Side-chain swaps in a nanobody against a phage coil containing protein

The target is a coil containing protein from unclassified Caudoviricetes: MAETYKPTSAMASAARRAKKMRDSQPPSNQGMTATGLARMNQLINREPLSLSVVKRMYSFFSRHEVDKKSSSWKKGNSKGEQGWLGWGGDAGYSWSRAIVNRENRAKN

The starting binder is a 118-residue nanobody: QVQLQESGGGLVQAGGSLRLSCAASGSISSFDRTGWYRQAPGKEREFVAAIVFFGMTDYADSVKGRFTISRDNAKNTVYLQMNSLKPEDTAVYYCAVLLFPGRPHWYWGQGTQVTVSS

Co-folded model of the target and the binder:
């Protein structure tokens, strides 16, 4: 009986923005790998996610957080921004961190 | 205030190995993320490898299978073992940590030069 975590409406909203942004771009500027697109669709549908997935989400956000200050990100529609929003955006970052912190404390 | 000191850089032939070390002034196990970035001349800084606080590791595609990140919590040190080095790995390597005391904050080391000759 594995615990699952339902994405928030804010995360789903961010994922829908990512889809709209990506769809508006030429193929050469469409971000996200197959995994990223699958995650985006899971968030749009607010599918419950496993802890393993939530951990991967936190790893993604923490890896790319530094890139939010880049000039390419600030110009808008960047592949980086598409990925960030596709994984749930700032709401997803806070949500995934809270879950992994809680679960890490319970394990220790 | 976190202070980070890198060591272990140098000149090495292609195919060779180096191990980078990063000594931290705080408890490394308490950082949200500890890792390595690199910057080659004329290029933007890029992600190399990291360990998050719950132990998961992450690698850039360009280094997967060749580089291994590890940490020694007792010594407050994180390591980057770099094998099968290529000239394209030439860069200044920076240790970086992320703390999240309400909002994300990054601390960076001064960098260590790695030069891979062909």
């Amino acid at each position: 009986m594995a615990e699952t975590y339902k994405p928030t409406s804010a995360m789903a909203s961010a994922a829908r923005r990512a889809k709209k942004m990506r769809d508006s771009q030429p193929p050469s500027n469409q971000g996200m790998t197959a995994t990223g697109l699958a995650r985006m669709n899971q968030l749009i549908n607010r599918e419950p996610l496993s802890l393993s997935v939530v951990k991967r989400m936190y790893s993604f956000f923490s890896r790319h957080e530094v890139d939010k200050k880049s000039s390419s990100w600030k110009k808008g529609n960047s592949k980086g921004e598409q990925g960030w929003l596709g994984w749930g955006g700032d709401a997803g970052y806070s949500w995934s961190r809270a879950i992994v912190n809680r679960e890490n404390r319970a394990k220790n | 205030q976190v202070q980070l000191q890198e060591s272990g850089g140098g000149l090495v032939q292609a195919g060779g190995s180096l191990r980078l070390s990063c000594a931290a002034s705080g408890s490394i196990s308490s950082f949200d993320r500890t890792g390595w970035y690199r910057q080659a001349p004329g290029k933007e800084r890029e992600f190399v490898a990291a360990i998050v606080f719950f132990g998961m590791t992450d690698y850039a595609d360009s280094v997967k299978g060749r580089f291994t990140i590890s940490r020694d919590n007792a010594k407050n040190t994180v390591y980057l073992q770099m094998n099968s080095l290529k000239p394209e790995d030439t860069a200044v390597y920076y240790c970086a940590v992320l703390l999240f005391p309400g909002r994300p904050h990054w601390y960076w080391g001064q960098g260590t030069q790695v030069t891979v000759s062909s």

The site is largely helical and centres on two stretches of the target, Lys55 to Val66 and Tyr93 to Asn104. The binder meets it with all three CDR loops and part of its framework. Numbering is sequential along each chain and follows no antibody scheme. Every structure and every effect on binding here is computed, not measured. Each variant is built from the best design so far, the parent sequence, and compared with it.

The first variant changes binder proline 104 to glycine in CDR3, where the proline rests against target Glu65. Predicted affinity falls. The backbones of binder Gly104 and Gly102 now hydrogen bond to Glu65, but binder Phe100 loses its packing against target Tyr93 and Arg97. The rigid proline may help hold the loop in shape.

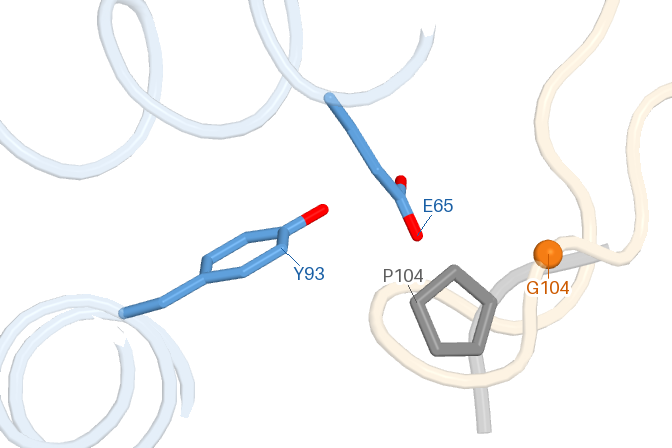
Binder proline 104 to glycine, with the old side chain in gray, the new one in orange, and target Glu65 and Tyr93 in blue. In every panel, a dashed line is a polar contact in that particular model; the text counts only contacts that most of the models share.

Next, binder aspartate 32 to glutamate in CDR1 is paired with phenylalanine 54 to isoleucine in CDR2. The aspartate hydrogen bonds to target Tyr58 and forms a salt bridge with Arg97, while the phenylalanine lies against target Lys55, Tyr58 and Val100. The variant scores far below the parent sequence. It cannot be placed reliably on the target, so the longer acid, the missing ring or both could be responsible.

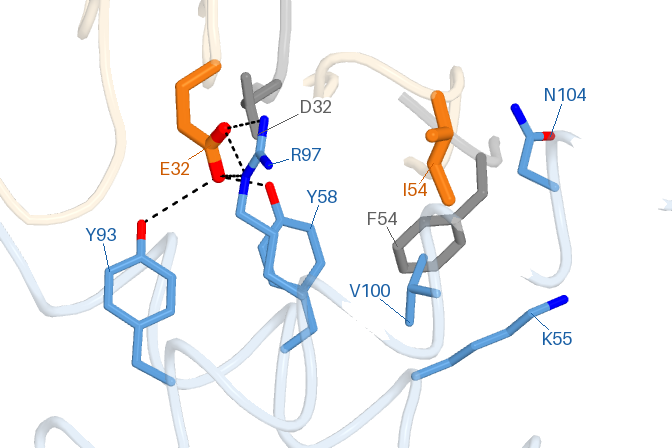
Binder phenylalanine 54 to isoleucine and aspartate 32 to glutamate, near target Lys55, Tyr58, Arg97 and Val100.

Binder phenylalanine 54 to tyrosine adds a hydroxyl to that same ring, and comes with aspartate 58 to glycine, at a CDR2 position that forms a salt bridge with target Arg63. Predicted binding is greatly reduced. No dependable binding arrangement emerges. Removing an acid that faces an arginine is a plausible cost, though the swaps are not separated.

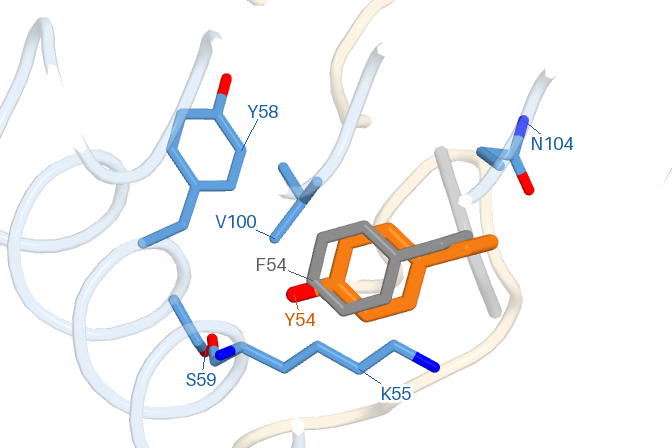
Binder phenylalanine 54 to tyrosine, overlaid on the parent's pose beside target Lys55, Tyr58, Ser59 and Val100.

In CDR1, binder arginine 33 to leucine replaces a residue that hydrogen bonds to target Ser62 and the Ser59 backbone and leans on Ser62 and Arg63. Predicted affinity rises, and this variant becomes the parent sequence. Leucine gives up the hydrogen bonds but keeps the packing, while binder Val52 gains contact with target Ser59 and binder Trp108 with target Val66. A neutral side chain probably sits more comfortably beside target Arg63 than another positive charge does.

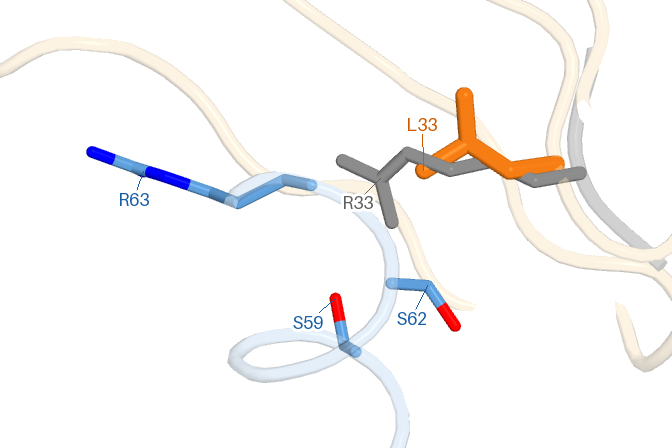
Binder arginine 33 to leucine, with target Ser59, Ser62 and Arg63.

Binder aspartate 32 to phenylalanine puts an aromatic ring in place of the acid that bonds to target Tyr58 and Arg97. The swap is predicted to be severely damaging. The modelled complex is too uncertain to read, but this spot may need a short polar group that can accept a hydrogen bond.

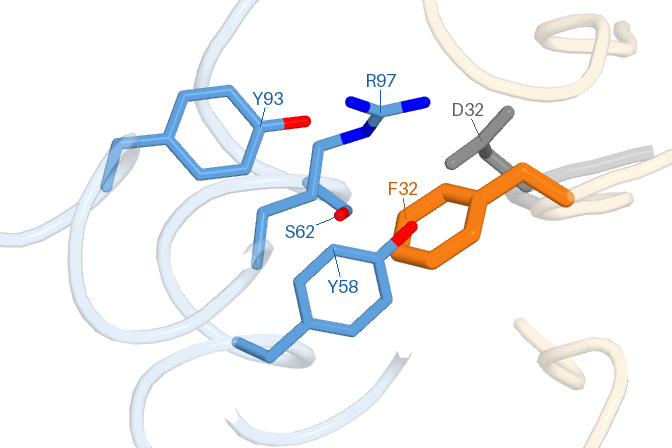
Binder aspartate 32 to phenylalanine, laid onto the parent's pose near target Tyr58, Ser62, Tyr93 and Arg97.

One variant combines binder phenylalanine 53 to leucine, phenylalanine 54 to tyrosine, aspartate 58 to arginine and tryptophan 106 to phenylalanine. In the parent, Phe53 covers target Tyr58, Val100, Asn101 and Asn104, with Phe54 alongside. Binder Asp58 pairs with target Arg63, and binder Trp106 hydrogen bonds to target Glu65 and touches Val66. Predicted affinity falls steeply, and no trustworthy pose remains. Repulsion between the new arginine and target Arg63 is one candidate cause among several.

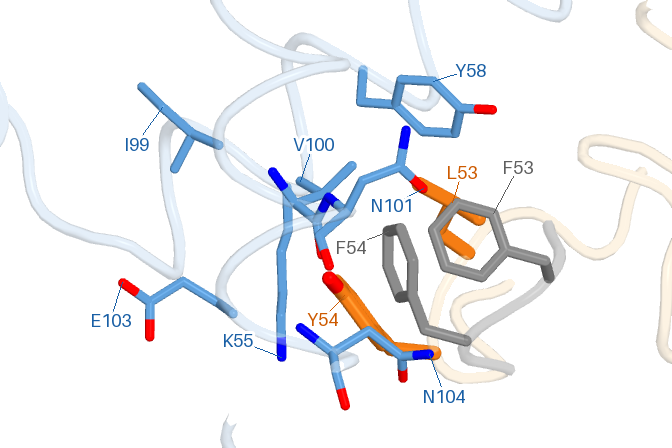
Binder phenylalanine 53 to leucine and phenylalanine 54 to tyrosine, superposed on the parent's pose near target Lys55, Tyr58, Val100 and Asn104.

Binder isoleucine 28 to threonine comes with phenylalanine 100 to tryptophan. The CDR1 isoleucine has no lasting contact with the target, and the CDR3 phenylalanine sits against target Tyr93 and Arg97. This pair scores below the parent sequence. Tryptophan keeps the same partners and binder Asp32 adds packing against target Tyr58, so the contacts do not explain the drop.

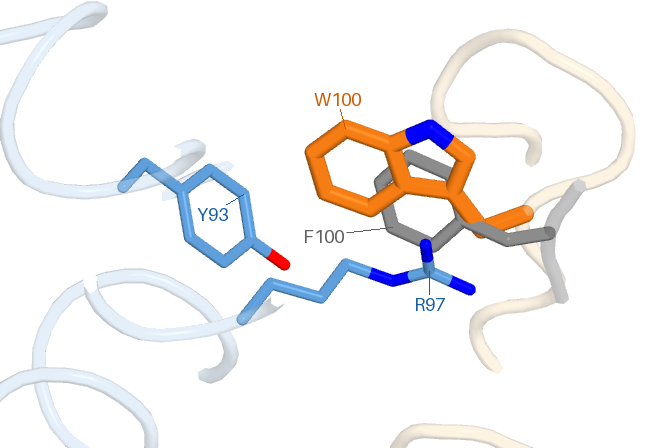
Binder phenylalanine 100 to tryptophan, beside target Tyr93 and Arg97.

The next swaps are binder phenylalanine 53 to isoleucine, at the ring spanning target Tyr58, Val100, Asn101 and Asn104, and leucine 98 to histidine, at a CDR3 residue touching target Ser62. Together they are predicted to be highly damaging. The binder finds no convincing placement. Less coverage from position 53 or a polar ring at position 98 might each disturb the fit.

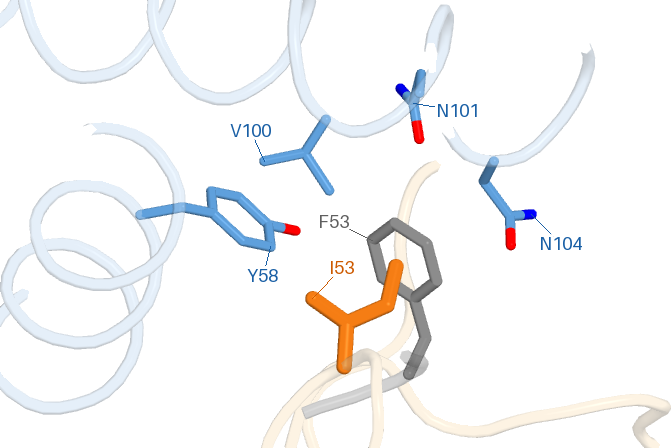
Binder phenylalanine 53 to isoleucine, among target Tyr58, Val100, Asn101 and Asn104.

Binder valine 52 to leucine is tried with phenylalanine 100 to histidine. The CDR2 valine touches target Tyr58 and Ser59, and the phenylalanine touches target Tyr93 and Arg97. Predicted binding is improved, and both swaps are carried forward. Leu52 stays against target Ser59, while His100 keeps the ring's packing and hydrogen bonds to target Arg97 through both side chain and backbone. Binder Glu44 and Asp58 gain hydrogen bonds to target Ser72 and Ser59 respectively, although binder Asp32 loses its salt bridge. A compact polar ring may suit target Arg97, but the leucine could share the credit.

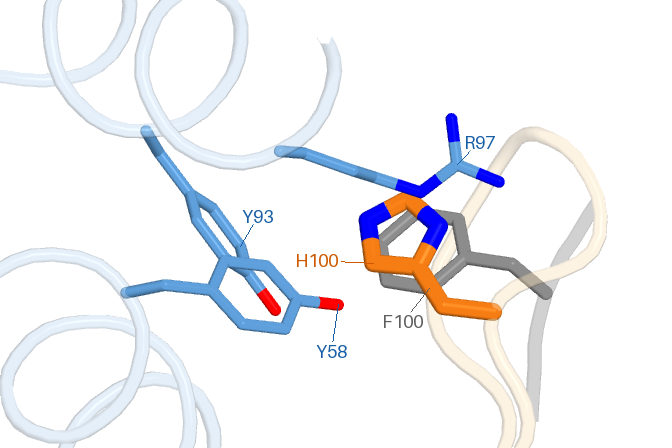
Binder phenylalanine 100 to histidine, with target Tyr58, Tyr93 and Arg97.

Binder leucine 33 to arginine and aspartate 58 to arginine both alter neighbours of target Arg63. The leucine packs against it and Ser62, and the aspartate pairs with its charge and bonds to target Ser59. The result scores far below the parent sequence. There is no reliable structure to inspect, but crowding positive charges around Arg63 is probably unfavorable.

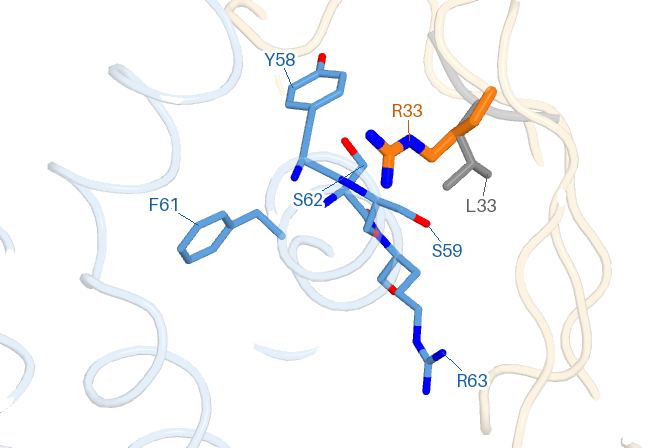
Binder leucine 33 to arginine, overlaid on the parent's pose near target Ser59, Ser62 and Arg63.

Within CDR2, a variant makes the binder swaps leucine 52 to threonine, phenylalanine 54 to tyrosine, aspartate 58 to tyrosine and tyrosine 59 to phenylalanine. The old leucine meets target Ser59, the phenylalanine meets target Lys55, Tyr58 and Val100, and the aspartate bonds to target Ser59 and Arg63. Binder Tyr59 only grazes that arginine. Predicted binding is sharply reduced, and the pose is unresolved. Every variant so far that replaces binder Asp58 fares this badly, which suggests the acid matters, though it never changes alone.

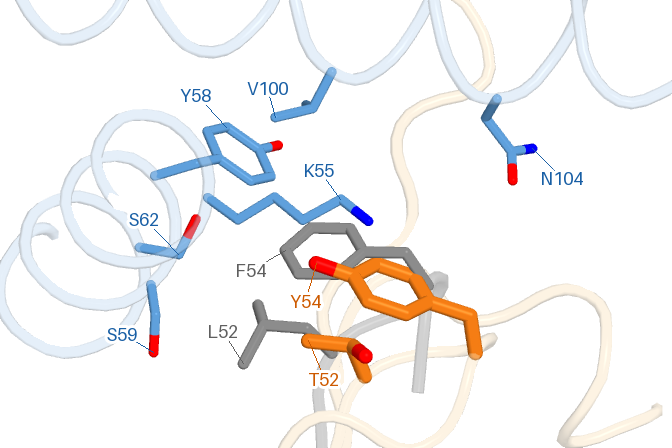
Binder phenylalanine 54 to tyrosine and leucine 52 to threonine, laid onto the parent's pose near target Lys55, Tyr58, Ser59 and Val100.

Binder histidine 100 to tryptophan enlarges the ring that packs against target Tyr93 and Arg97 and hydrogen bonds to the latter. Predicted affinity falls. The packing and backbone bond survive, and binder Asp32 regains its salt bridge, but the side-chain hydrogen bond from position 100 is gone. Histidine has a ring nitrogen that can accept a hydrogen bond from arginine and tryptophan does not, which may matter more than added surface.

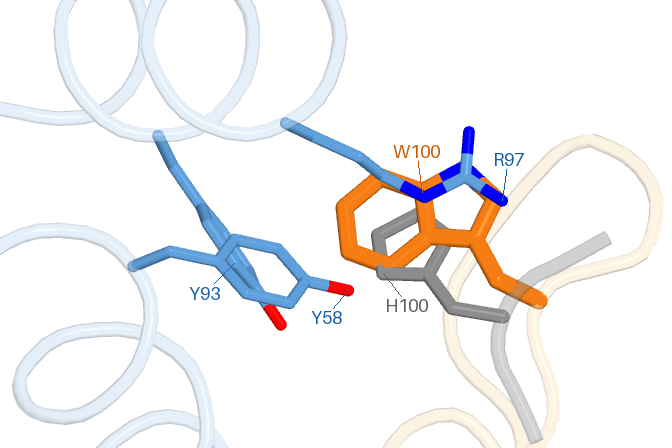
Binder histidine 100 to tryptophan, next to target Tyr58, Tyr93 and Arg97.

Another variant spans all three binder loops, with serine 30 to glycine, phenylalanine 54 to tyrosine, threonine 57 to isoleucine and proline 101 to arginine. Ser30 and Thr57 make no persistent target contact, Pro101 just brushes target Arg97, and Phe54 rests on target Lys55, Tyr58 and Val100. The set is predicted to be advantageous and passes whole into the parent sequence. Tyr54 keeps the packing and adds hydrogen bonds to the target backbone at Lys55 and Ser59, and binder Phe53 regains contact with target Asn101. The other new residues add no contacts, so the hydroxyl is the most visible explanation, though it is not isolated. The earlier Tyr54 variants all lack binder Asp58, which may mask any benefit.

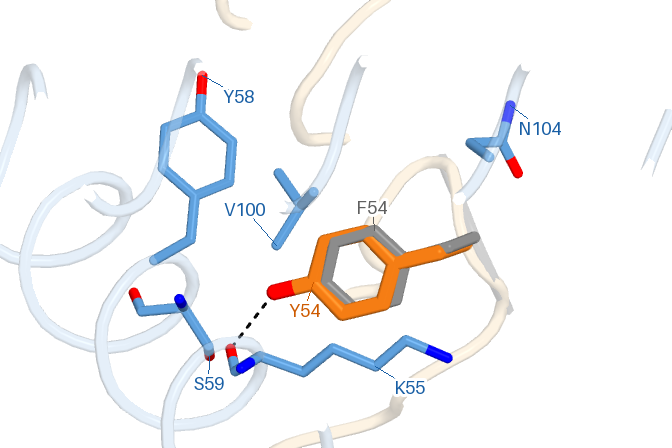
Binder phenylalanine 54 to tyrosine, with target Lys55, Tyr58, Ser59 and Val100.

Binder leucine 33 to isoleucine, against target Ser62 and Arg63, is combined with phenylalanine 53 to leucine, against target Tyr58, Val100, Asn101 and Asn104. Predicted binding is reduced. Ile33 keeps its partners, but Leu53 reaches only target Tyr58. Neighbouring binder Tyr54 loses its hold on target Lys55 and Tyr58 and bonds to Asn101 instead. The Phe53 ring probably both bridges the two target stretches and helps position Tyr54.

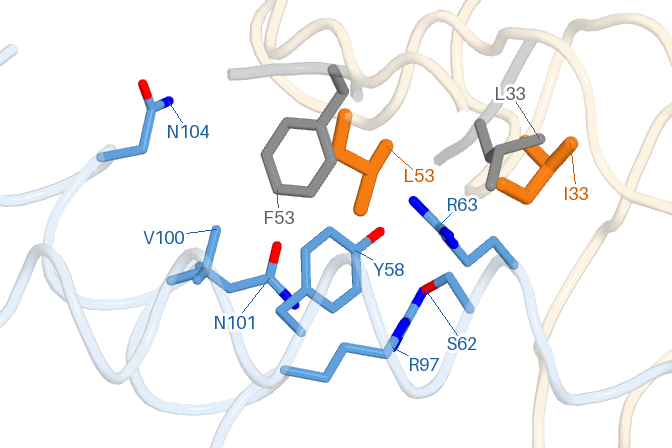
Binder phenylalanine 53 to leucine and leucine 33 to isoleucine, with target Tyr58, Ser62, Arg63, Val100 and Asn101.

Binder tyrosine 54 to serine keeps a hydroxyl on a much shorter side chain. The tyrosine packs against target Lys55, Tyr58 and Val100 and bonds to the nearby backbone. Predicted affinity falls a long way. Serine only skims target Val100 and Asn104, and binder Glu44 loses its bond to target Ser72. The ring seems necessary both to fill the space and to carry the hydroxyl to the backbone.

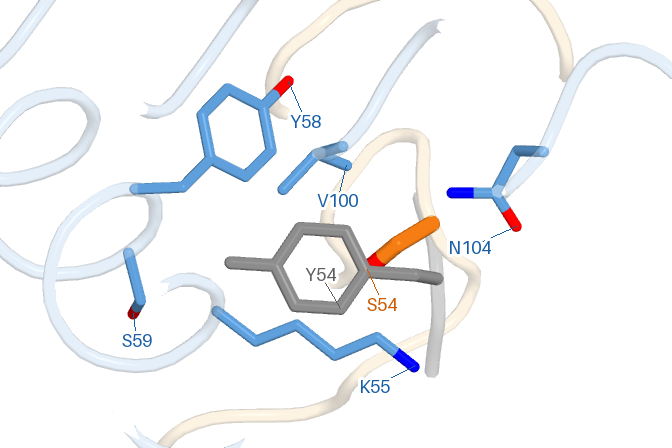
Binder tyrosine 54 to serine, near target Lys55, Tyr58, Ser59, Val100 and Asn104.

Binder aspartate 32 to histidine is paired with leucine 52 to threonine. The aspartate bonds to and packs against target Tyr58, and the leucine touches target Ser59. This variant scores far below the parent sequence. Thr52 still meets that serine, but His32 hardly reaches target Tyr58, and binder Phe53 loses target Asn101. The lost bond to Tyr58 is the likelier cause, in line with the other swaps at position 32, though threonine may contribute.

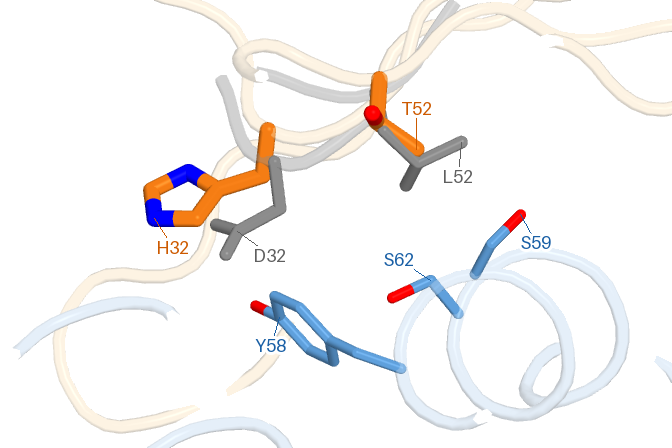
Binder leucine 52 to threonine and aspartate 32 to histidine, with target Tyr58, Ser59 and Ser62.

The best design overall differs from the start by Gly30, Leu33, Leu52, Tyr54, Ile57, His100 and Arg101. It scores far above the starting nanobody, and its interface is predicted with confidence.

Its sequence is: QVQLQESGGGLVQAGGSLRLSCAASGSISGFDLTGWYRQAPGKEREFVAAILFYGMIDYADSVKGRFTISRDNAKNTVYLQMNSLKPEDTAVYYCAVLLHRGRPHWYWGQGTQVTVSS

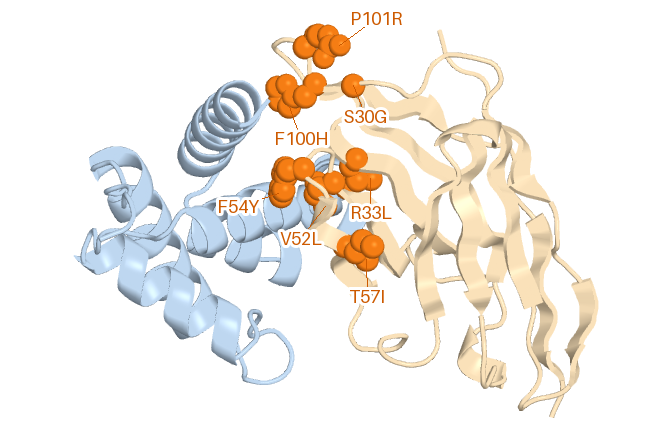
The whole final complex, with the target in pale blue, the binder in pale orange and the side chains that differ from the start as orange spheres.

Against this target, the predictions favor aromatic rings at binder positions 53 and 54, over target Tyr58 and Val100, with tyrosine at 54 also reaching the helix backbone. They favor aspartate at binder position 32, apparently for its hydrogen bond to target Tyr58, since its salt bridge comes and goes without tracking the outcome. Around target Arg63 they prefer a neutral leucine at binder position 33 and, on the evidence of combined swaps, aspartate at 58, which in the final design also pairs with target Arg56. At target Tyr93 and Arg97, the preferred partner is a compact ring that can hydrogen bond, binder His100. Binder Pro104 and Trp106, with framework Tyr37 and Trp108, cover target Glu65 and Val66, though only the proline is tested alone.

The predictions argue against positive charge near target Arg63, smaller nonaromatic residues at binder positions 53 and 54, tryptophan at 100, glycine at 104, and giving up either binder Asp32 or Asp58.